# Substitutions in a nanobody against a nucleotidyltransferase domain-containing protein

The target was a nucleotidyltransferase domain-containing protein from the DPANN group.

Target sequence: MQSKLIAFAMDFTSFLIQKLKDKSAVRNIILFGSTARGEAEKESDVDIFIDVVKESSKLEEEIKKILENYYVSAKYKNYWKALGMENELNLTIGKLSRWKELESSIVSNGLLLFGKFKPIIKDGRHEVFFVWENVKPNSQRVLFNKQLFGYKQGEKFYQGLMQKFGGEKLGKGCIVVPLEHARIFQDLFKKYRLNVKMKKGLFY

Starting nanobody, numbered sequentially rather than by an antibody scheme: QVQLVESGGALVQPGGSLRLSCAASGFSISLQRMRWYRQAPGKEREWVAGMSNVLAKTSYEDSVKGRFTISRDDARNTVYLQMNSLKPEDTAVYYCNVAPPPDYWGQGTQVTVSS

Backbone model:
């Protein structure tokens, strides 16, 4: 039932994308309304929002013509119509930001039928990776490790830079630290004259 | 923004005719299902007629079938309701409707059928 209506919407979307002169004019094609919410009934409309880069009466007329042609196409007549499909495609064409109430519904329940995948970067953190080789001589390695990672004396632990400034050990000779504290670690590496490989990244 | 404006309501005698208009703006009427509803005093709003999108298939409530005709003019972006053989029971405020986007209604136009 809902899967059938989603497949119907997908079939039209495929036809539309194939027939559009300029696909780049369309940003997203989104199924919304009762079908997207799983509340569709036998006679429910199939609601599709066509999110466009720029509103244009020419583009709107082109899409209208494509819809007309779909209903007389072999794709529709030989399958959906033959199965007794009574549901109709309703198209809204525009910039989604202009449709405040609809935008909220689409964000909550919309199904993307066409559009570029765009990974969502939430509260990303800028961090710095440091990689170095063994510190020599061994006596300097011991002192360096104590200052960087801290050390235990008896039952008491003495904090190093990692604990104080939020660093994380990722492996032998490899740490990641917040970008805002990177200089403190760089100063330690300079004190011990280490050759350190550095990479900045967005961690999410 | 979506807007619907009905006009053409009037006082007519039984057996008379009226044509209602619904001027739409903010969307193309041929891409959406368009509907007429009516509401008599003290009664629930009831569906009267509908027209499908680009296929322009029409449908009617049983009591108006054969008397009322829904049509549209895509160039003027306007939907019409031709009402013939009017009866006192057709007295109501008539509303034009589109959904989606969110259910939109015009302000309504009053039709009164009385001697």
């Amino acid at each position: 039932m809902q899967s059938k209506l989603i497949a119907f919407a997908m079939d039209f979307t495929s036809f539309l994308i194939q027939k559009l002169k300029d696909k780049s004019a369309v940003r997203n094609i989104i199924l919304f309304g009762s079908t997207a919410r799983g509340e569709a009934e036998k006679e429910s409309d199939v609601d599709i929002f066509i999110d466009v880069v720029k509103e244009s009466s020419k583009l709107e007329e082109e899409i209208k013509k494509i819809l007309e042609n779909y209903y007389v196409s072999a794709k529709y007549k030989n399958y959906w119509k033959a199965l007794g499909m009574e549901n109709e495609l309703n198209l809204t064409i525009g910039k989604l930001s202009r449709w405040k109430e609809l935008e909220s519904s689409i964000v909550s329940n919309g199904l993307l039928l066409f559009g570029k995948f765009k990974p969502i970067i939430k509260d990303g953190r800028h961090e710095v990776f440091f990689v170095w080789e063994n510190v020599k001589p061994n006596s300097q390695r011991v002192l360096f490790n104590k200052q960087l990672f801290g050390y235990k004396q008896g039952e008491k632990f003495y904090q190093g830079l990692m604990q104080k400034f939020g660093g994380e050990k990722l492996g032998k000779g490899c740490i990641v630290v917040p970008l805002e504290h990177a200089r403190i670690f760089q100063d330690l590496f300079k004190k011990y004259r280490l050759n350190v490989k550095m990479k900045k990244g967005l961690f999410y | 923004q979506v807007q619907l404006v009905e006009s053409g309501g009037a006082l007519v005698q039984p057996g008379g005719s009226l044509r209602l208009s619904c001027a739409a703006s903010g969307f193309s009427i041929s891409l959406q299902r368009m509907r007429w509803y009516r509401q008599a005093p003290g009664k629930e709003r009831e569906w009267v007629a509908g027209m499908s999108n680009v296929l322009a298939k029409t449908s009617y409530e049983d009591s108006v079938k054969g008397r009322f005709t829904i049509s549209r003019d895509d160039a003027r972006n306007t939907v019409y309701l031709q009402m013939n053989s009017l009866k006192p029971e057709d007295t109501a405020v008539y509303y034009c409707n589109v959904a989606p986007p969110p259910d939109y209604w015009g302000q309504g136009t009053q039709v009164t059928v009385s001697s």

All structures and binding effects were computed, not measured, and may be mistaken.

## Ser28 to Thr, Leu55 to Gln and Pro102 to Gly

In the starting binder, Ser28 in CDR1 grazed target Glu60, Leu55 in CDR2 rested on target Tyr71, and Pro102 in CDR3 lay against target Glu101 and Leu102. For this binder, the three substitutions were predicted to help binding greatly, and the variant became the incumbent, the design to beat and build on.

Thr28 hydrogen-bonded to target Glu60, Gln55 kept its packing and added a hydrogen bond to target Glu88, and Gly102 made no lasting contact. Binder Lys57 replaced Arg33 as the salt-bridge partner of target Glu88. Offering donors to two carboxylates plausibly helped, though no substitution could be credited alone.

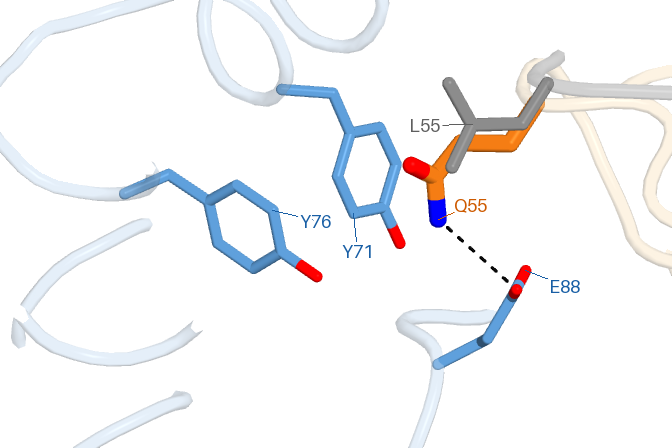
Leu55 to Gln, with the old side chain gray, the new one orange, and target Tyr71, Tyr76 and Glu88 blue. Only one of the repeated predictions is pictured each time, with dashes for its possible hydrogen bonds; some don't hold up in repeat predictions, and the text doesn't count them.

## Thr28 to His and Val54 to His

Binder Thr28 hydrogen-bonded to target Glu60, while Val54 in CDR2 nestled against the target's helical Leu67, Glu68 and Tyr71. With both histidines, predicted affinity went sharply down.

No reliable pose emerged. A larger, polar ring may have fitted poorly in the valine's place, but there were no contacts to confirm this.

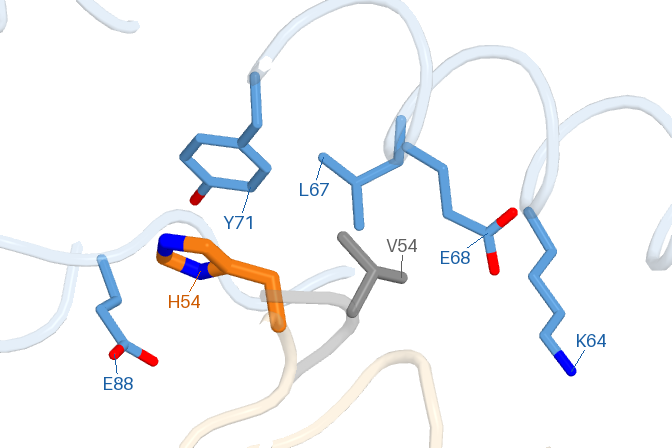
Val54 to His beside target Leu67, Glu68 and Tyr71.

## Gln55 to Ile and Pro100 to Lys

Binder Gln55 engaged target Tyr71 and Glu88, and Pro100 in CDR3 sat against target Phe32 and Asp47. What this variant did to modelled binding, relative to the incumbent, was reduce it.

Lys100 formed a salt bridge with target Asp47 but left Phe32. Ile55 kept its packing without the hydrogen bond, and the salt bridge to target Glu88 passed from binder Lys57 back to Arg33. The new charge pair apparently did not repay the losses.

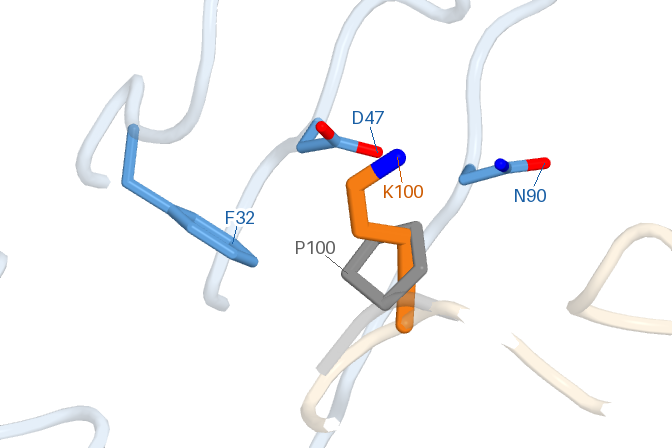
Pro100 to Lys near target Phe32, Asp47 and Asn90.

## Ser52 to Asp, Gln55 to Tyr and Pro100 to Trp

Binder Ser52 and Gln55 in CDR2 both hydrogen-bonded to target Glu88, and Pro100 touched target Phe32 and Asp47. These substitutions were predicted to hinder binding severely.

The complex could not be modelled with confidence. Repulsion between Asp52 and target Glu88, or crowding by the large rings, remained only possibilities.

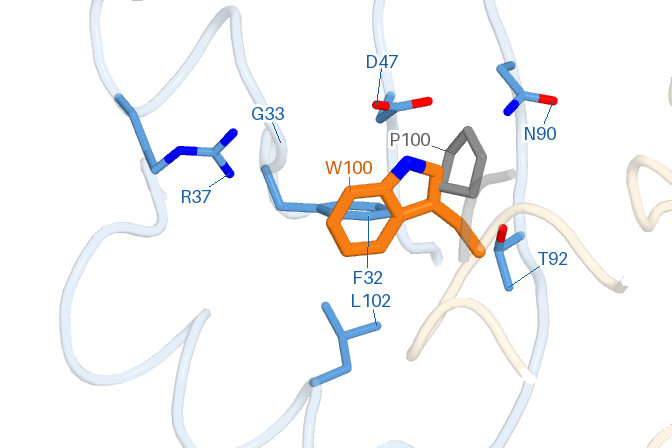
Pro100 to Trp among target Phe32, Asp47, Asn90 and Thr92.

## Pro100 to Ala

This substitution trimmed the binder's proline, which lay against target Phe32 and Asp47, to a methyl side chain. Predicted affinity went up, and Ala100 was carried forward.

Ala100 retained only the contact with target Phe32, so the contacts did not explain the gain. A small residue free of proline's backbone constraint may have let CDR3 settle more easily.

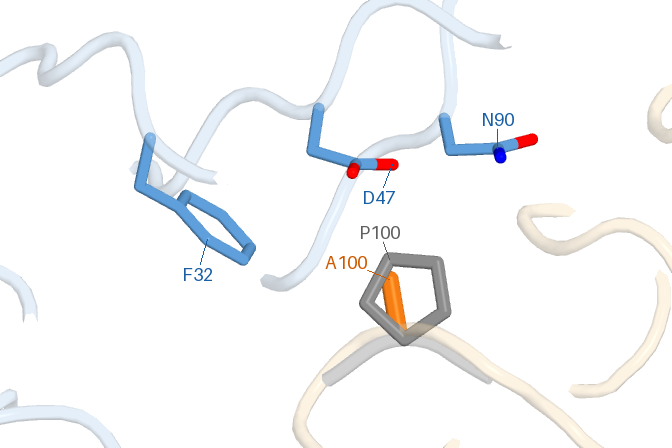
Pro100 to Ala near target Phe32, Asp47 and Asn90.

## Leu31 to Val and Pro101 to Met

Binder Leu31 in CDR1 fitted among target Lys64, Leu91 and Ile93 and shared a backbone hydrogen bond with Leu91. Pro101 in CDR3 rested on target Thr92 and Trp99. Relative to the incumbent, the variant greatly reduced computed binding.

Val31 lost both contacts with target Leu91, and Met101 found no stable partner. Hydrogen bonds from binder Ser30 and Gln55 also disappeared. Valine may have been too short to seat CDR1 on the target strand, although either substitution could have been costly.

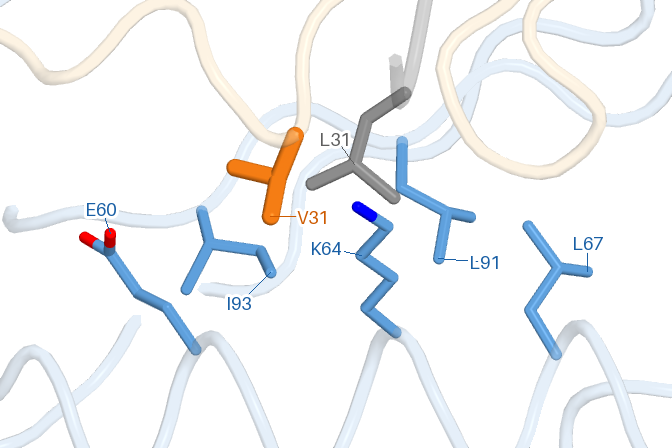
Leu31 to Val among target Lys64, Leu91 and Ile93.

## Ser30 to Glu, Gln32 to His and Val54 to Ser

In CDR1, Ser30 hydrogen-bonded to target Lys64, and Gln32 to target Thr92 and the Leu91 backbone. Binder Val54 lay on the target helix. For this binder, the combination was expected to hinder binding greatly.

Glu30 paired with target Lys64 but approached the like-charged Glu68, and binder Asp74 lost its own salt bridge to that lysine. His32 kept the backbone bond, while Ser54 scarcely reached the helix. Repulsion and lost hydrophobic packing were both plausible costs.

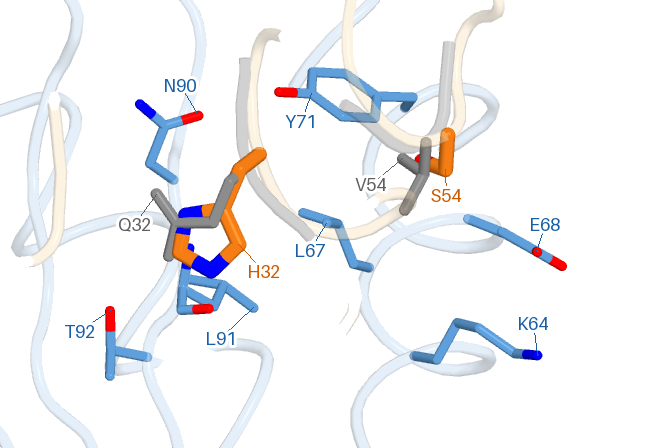
Gln32 to His and Val54 to Ser, with target Leu67, Tyr71, Leu91 and Thr92.

## Gln55 to Gly and Pro101 to Phe

Binder Gln55 spanned target Tyr71 and Glu88, and Pro101 touched target Thr92 and Trp99. Predicted affinity for this pair fell steeply.

Gly55 had no steady contact, and binder Ser52 lost its hydrogen bond to target Glu88. Phe101 stayed on target Trp99 and exchanged Thr92 for Leu102. Any benefit from the aromatic ring seemed insufficient to offset a loosened CDR2.

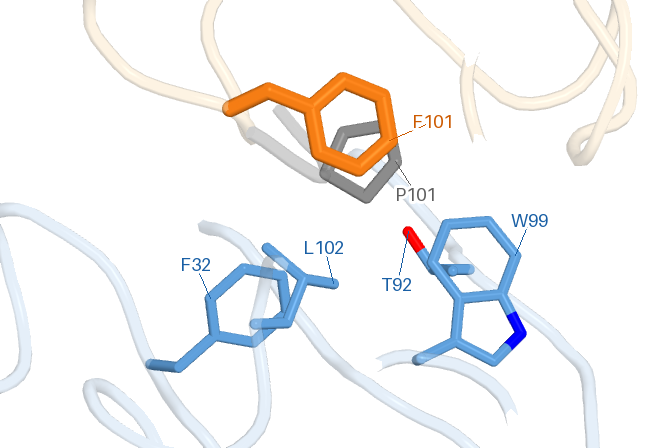
Pro101 to Phe near target Thr92, Trp99 and Leu102.

## Phe27 to Leu and Val54 to Asp

Phe27 in CDR1 only brushed target Trp99, whereas binder Val54 pressed against target Leu67, Glu68 and Tyr71. What the variant did to modelled binding was reduce it far below the incumbent's.

There was no trustworthy pose to inspect. A carboxylate on a partly hydrophobic patch beside target Glu68 was a likely, but unisolated, liability.

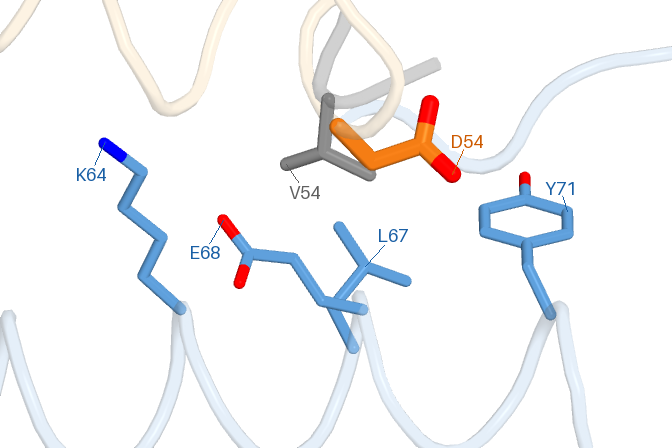
Val54 to Asp beside target Lys64, Leu67, Glu68 and Tyr71.

## Gly26 to Arg, Ser30 to Gln and Gln55 to Leu

Gly26 in CDR1 skimmed target Trp99, Ser30 hydrogen-bonded to target Lys64, and Gln55 contacted target Tyr71 and Glu88. Together, the substitutions were predicted to hinder binding.

Arg26 hydrogen-bonded to the backbone of target Arg98, and Gln30 preserved the bond to target Lys64. Leu55 touched both former partners but could not donate a hydrogen bond. That loss, with contacts lost at binder Arg33 and Asp74, may have outweighed the additions.

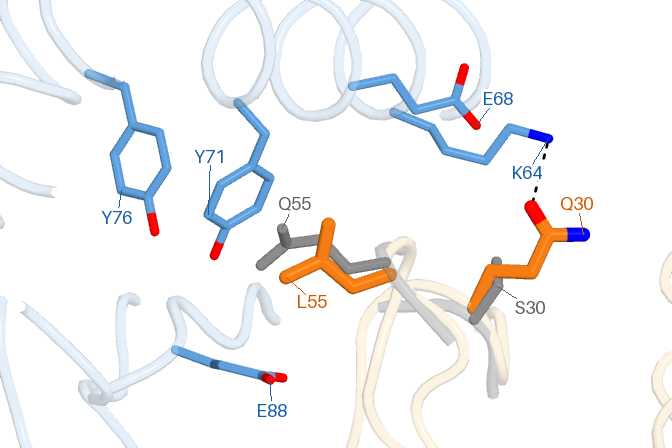
Gln55 to Leu and Ser30 to Gln, with target Lys64, Tyr71 and Glu88.

## Ser30 to Ile and Gln32 to Met

Binder Ser30 and Gln32 supplied hydrogen bonds to target Lys64, Leu91 and Thr92. With these nonpolar replacements, computed affinity went far down.

Ile30 leaned on target Glu61 and Lys64, while Met32 hardly met the target strand. Binder Thr28, Ser52 and Gln55 also lost hydrogen bonds, suggesting a disturbance that spread across both loops.

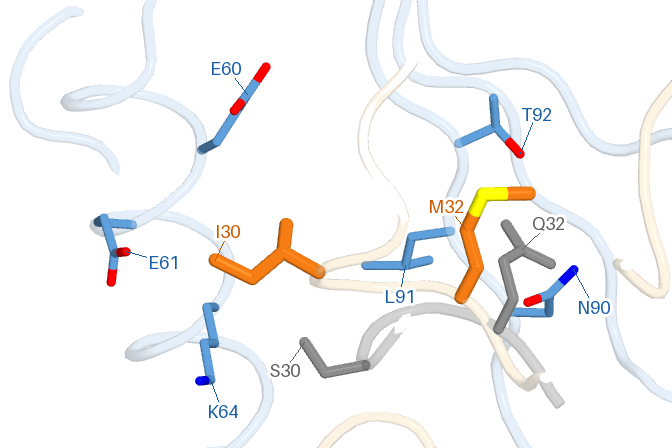
Gln32 to Met and Ser30 to Ile, with target Glu61, Lys64, Leu91 and Thr92.

## Leu31 to Asp, Asn53 to Ser and Asp103 to Glu

Binder Leu31 sat among target Lys64, Leu91 and Ile93, and Asn53 in CDR2 hydrogen-bonded to target Asn90 and the Leu89 backbone. Asp103 in CDR3 had no persistent contact. The effect on predicted binding, relative to the incumbent, was a large reduction.

No dependable pose was found. Burying a charge in the leucine's place could have been costly, as could shortening Asn53.

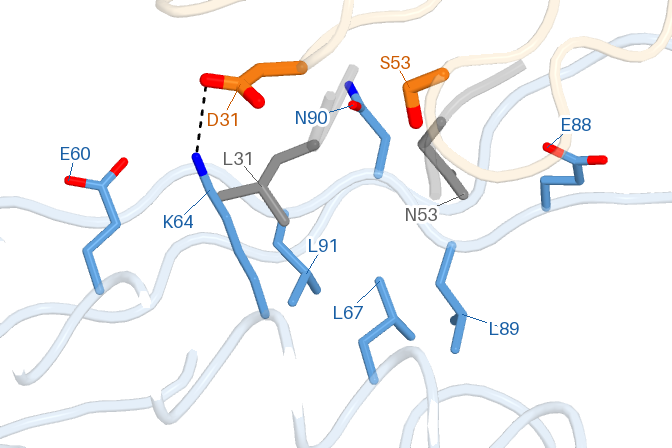
Leu31 to Asp and Asn53 to Ser, with target Lys64, Leu89, Asn90 and Leu91.

## Thr28 to Tyr

Binder Thr28 made a hydrogen bond to target Glu60. For this binder, tyrosine was predicted to hinder binding.

Tyr28 lay against the glutamate without bonding to it, and binder Arg33 lost its backbone hydrogen bond to target Asn90. Both side chains carry a hydroxyl, but tyrosine probably held it too far out.

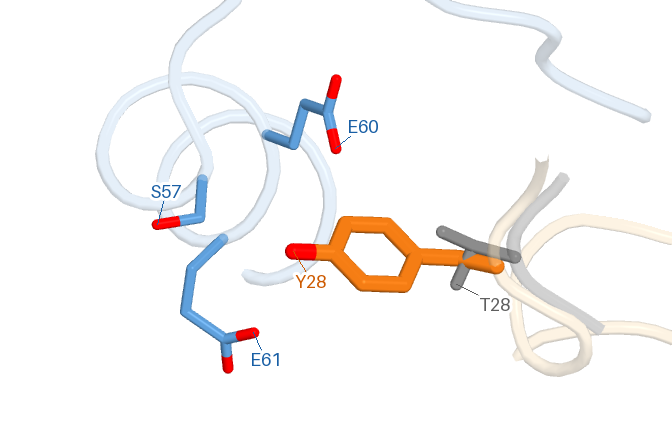
Thr28 to Tyr near target Ser57, Glu60 and Glu61.

## Gln32 to His and Gln55 to Gly

Binder Gln32 hydrogen-bonded to target Leu91 and Thr92, and Gln55 engaged target Tyr71 and Glu88. Modelled affinity dropped sharply.

His32 kept the bond to the target's Leu91 backbone but merely touched Thr92. Gly55 gave up both partners, which looked like the greater loss, though this variant did not separate the two.

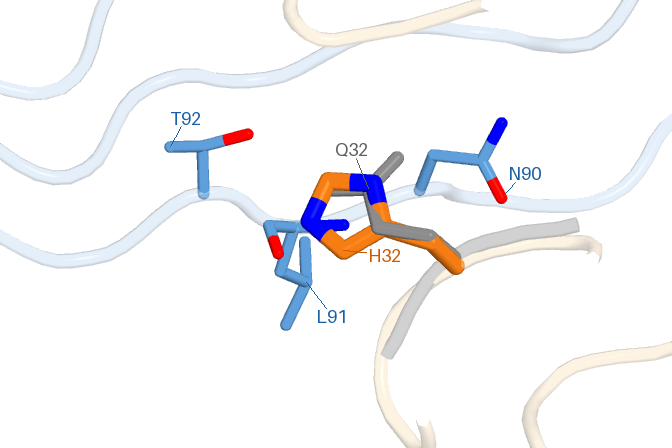
Gln32 to His beside target Asn90, Leu91 and Thr92.

## Gln32 to Leu and Ser52 to Thr

Binder Gln32 hydrogen-bonded to target Leu91 and Thr92, and Ser52 to target Glu88. What this variant did to predicted binding was improve it, and both substitutions entered the incumbent.

Leu32 rested on target Asn90 and Thr52 on target Glu88. The old hydrogen bonds disappeared, as did that of binder Ser30. Closer shape matching or a smaller cost of shedding water may have compensated, but the contacts gave no clear explanation, and neither substitution was tested alone.

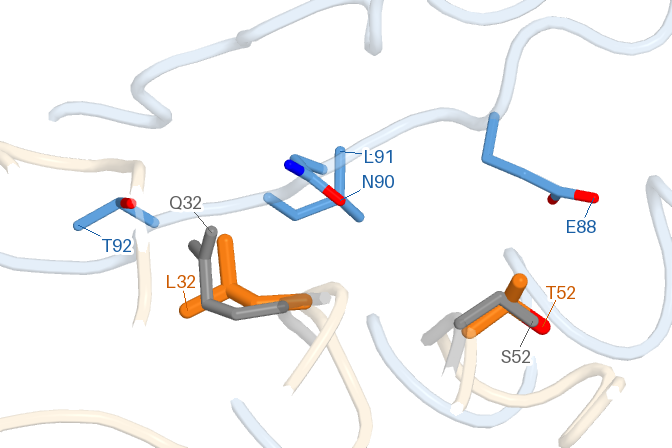
Gln32 to Leu and Ser52 to Thr, with target Glu88, Asn90, Leu91 and Thr92.

## Arg33 to Asn

Arg33 in CDR1 lay against target Asp45 in a salt bridge, and its backbone hydrogen-bonded to target Asn90. The substitution was predicted to hinder binding greatly.

Asn33 kept the backbone bond and hydrogen-bonded to target Asp45, while binder Leu31 and Ala99 gained contacts. The missing positive charge was the likely cause, since a neutral amide cannot reproduce an ion pair.

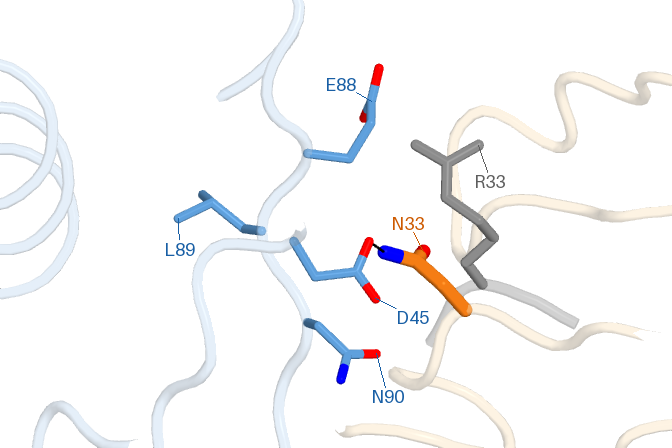
Arg33 to Asn near target Asp45, Glu88 and Asn90.

## Gln55 to Gly

Binder Gln55 still rested on target Tyr71 and hydrogen-bonded to target Glu88. With glycine as the only substitution, predicted affinity went steeply down.

Both contacts vanished, along with the salt bridge from binder Lys57 to target Glu88. Glutamine apparently supported a small network, and its removal may also have burdened the earlier variants carrying Gly55.

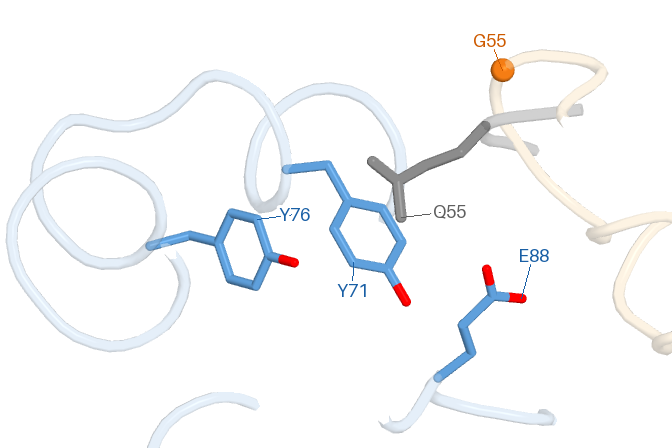
Gln55 to Gly beside target Tyr71, Tyr76 and Glu88.

## The final design

The best design carried Ser28 to Thr, Gln32 to Leu, Ser52 to Thr, Leu55 to Gln, Pro100 to Ala and Pro102 to Gly. It was predicted to bind far better than the start, with a confidently modelled interface.

Final sequence: QVQLVESGGALVQPGGSLRLSCAASGFTISLLRMRWYRQAPGKEREWVAGMTNVQAKTSYEDSVKGRFTISRDDARNTVYLQMNSLKPEDTAVYYCNVAAPGDYWGQGTQVTVSS

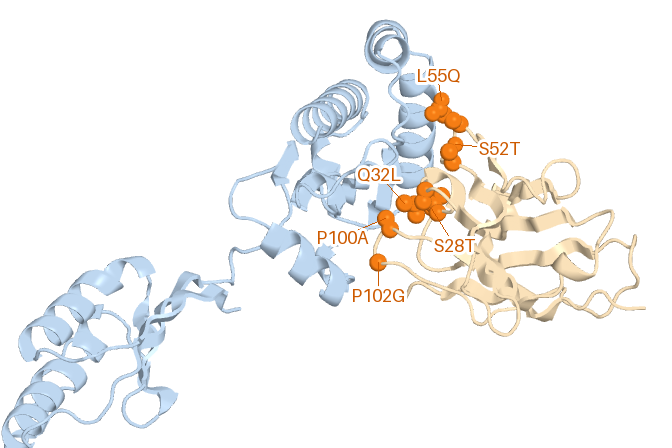
The final complex, with the target pale blue, the binder pale orange, and side chains that differ from the start as orange spheres.

## What the target wanted from a binder

The predictions favored hydrophobic anchors surrounded by partners for the target's acidic residues. Binder Leu31 fitted against target Leu91 and Ile93, and Val54 against the target helix. Every variant replacing either fared much worse, though always with other substitutions present.

Single substitutions supported a positive charge at binder position 33 for target Asp45, a short hydroxyl-bearing side chain at 28 for target Glu60, and a small residue at 100, which finally lay against target Asp47. Position 55 did best with glutamine, able to touch target Tyr71 while bonding to Glu88. Leu32 and Thr52 were favored as a pair. Binder Arg35, Lys57 and Asp74 added salt bridges to target Asp45, Glu88 and Lys64, respectively.

The predictions argued against neutralizing Arg33, stripping the side chain from Gln55 or putting tyrosine at 28. Less directly, they disfavored polar residues at the anchors, bulky ones at 100 and 101, and new salt bridges made at the expense of existing contacts.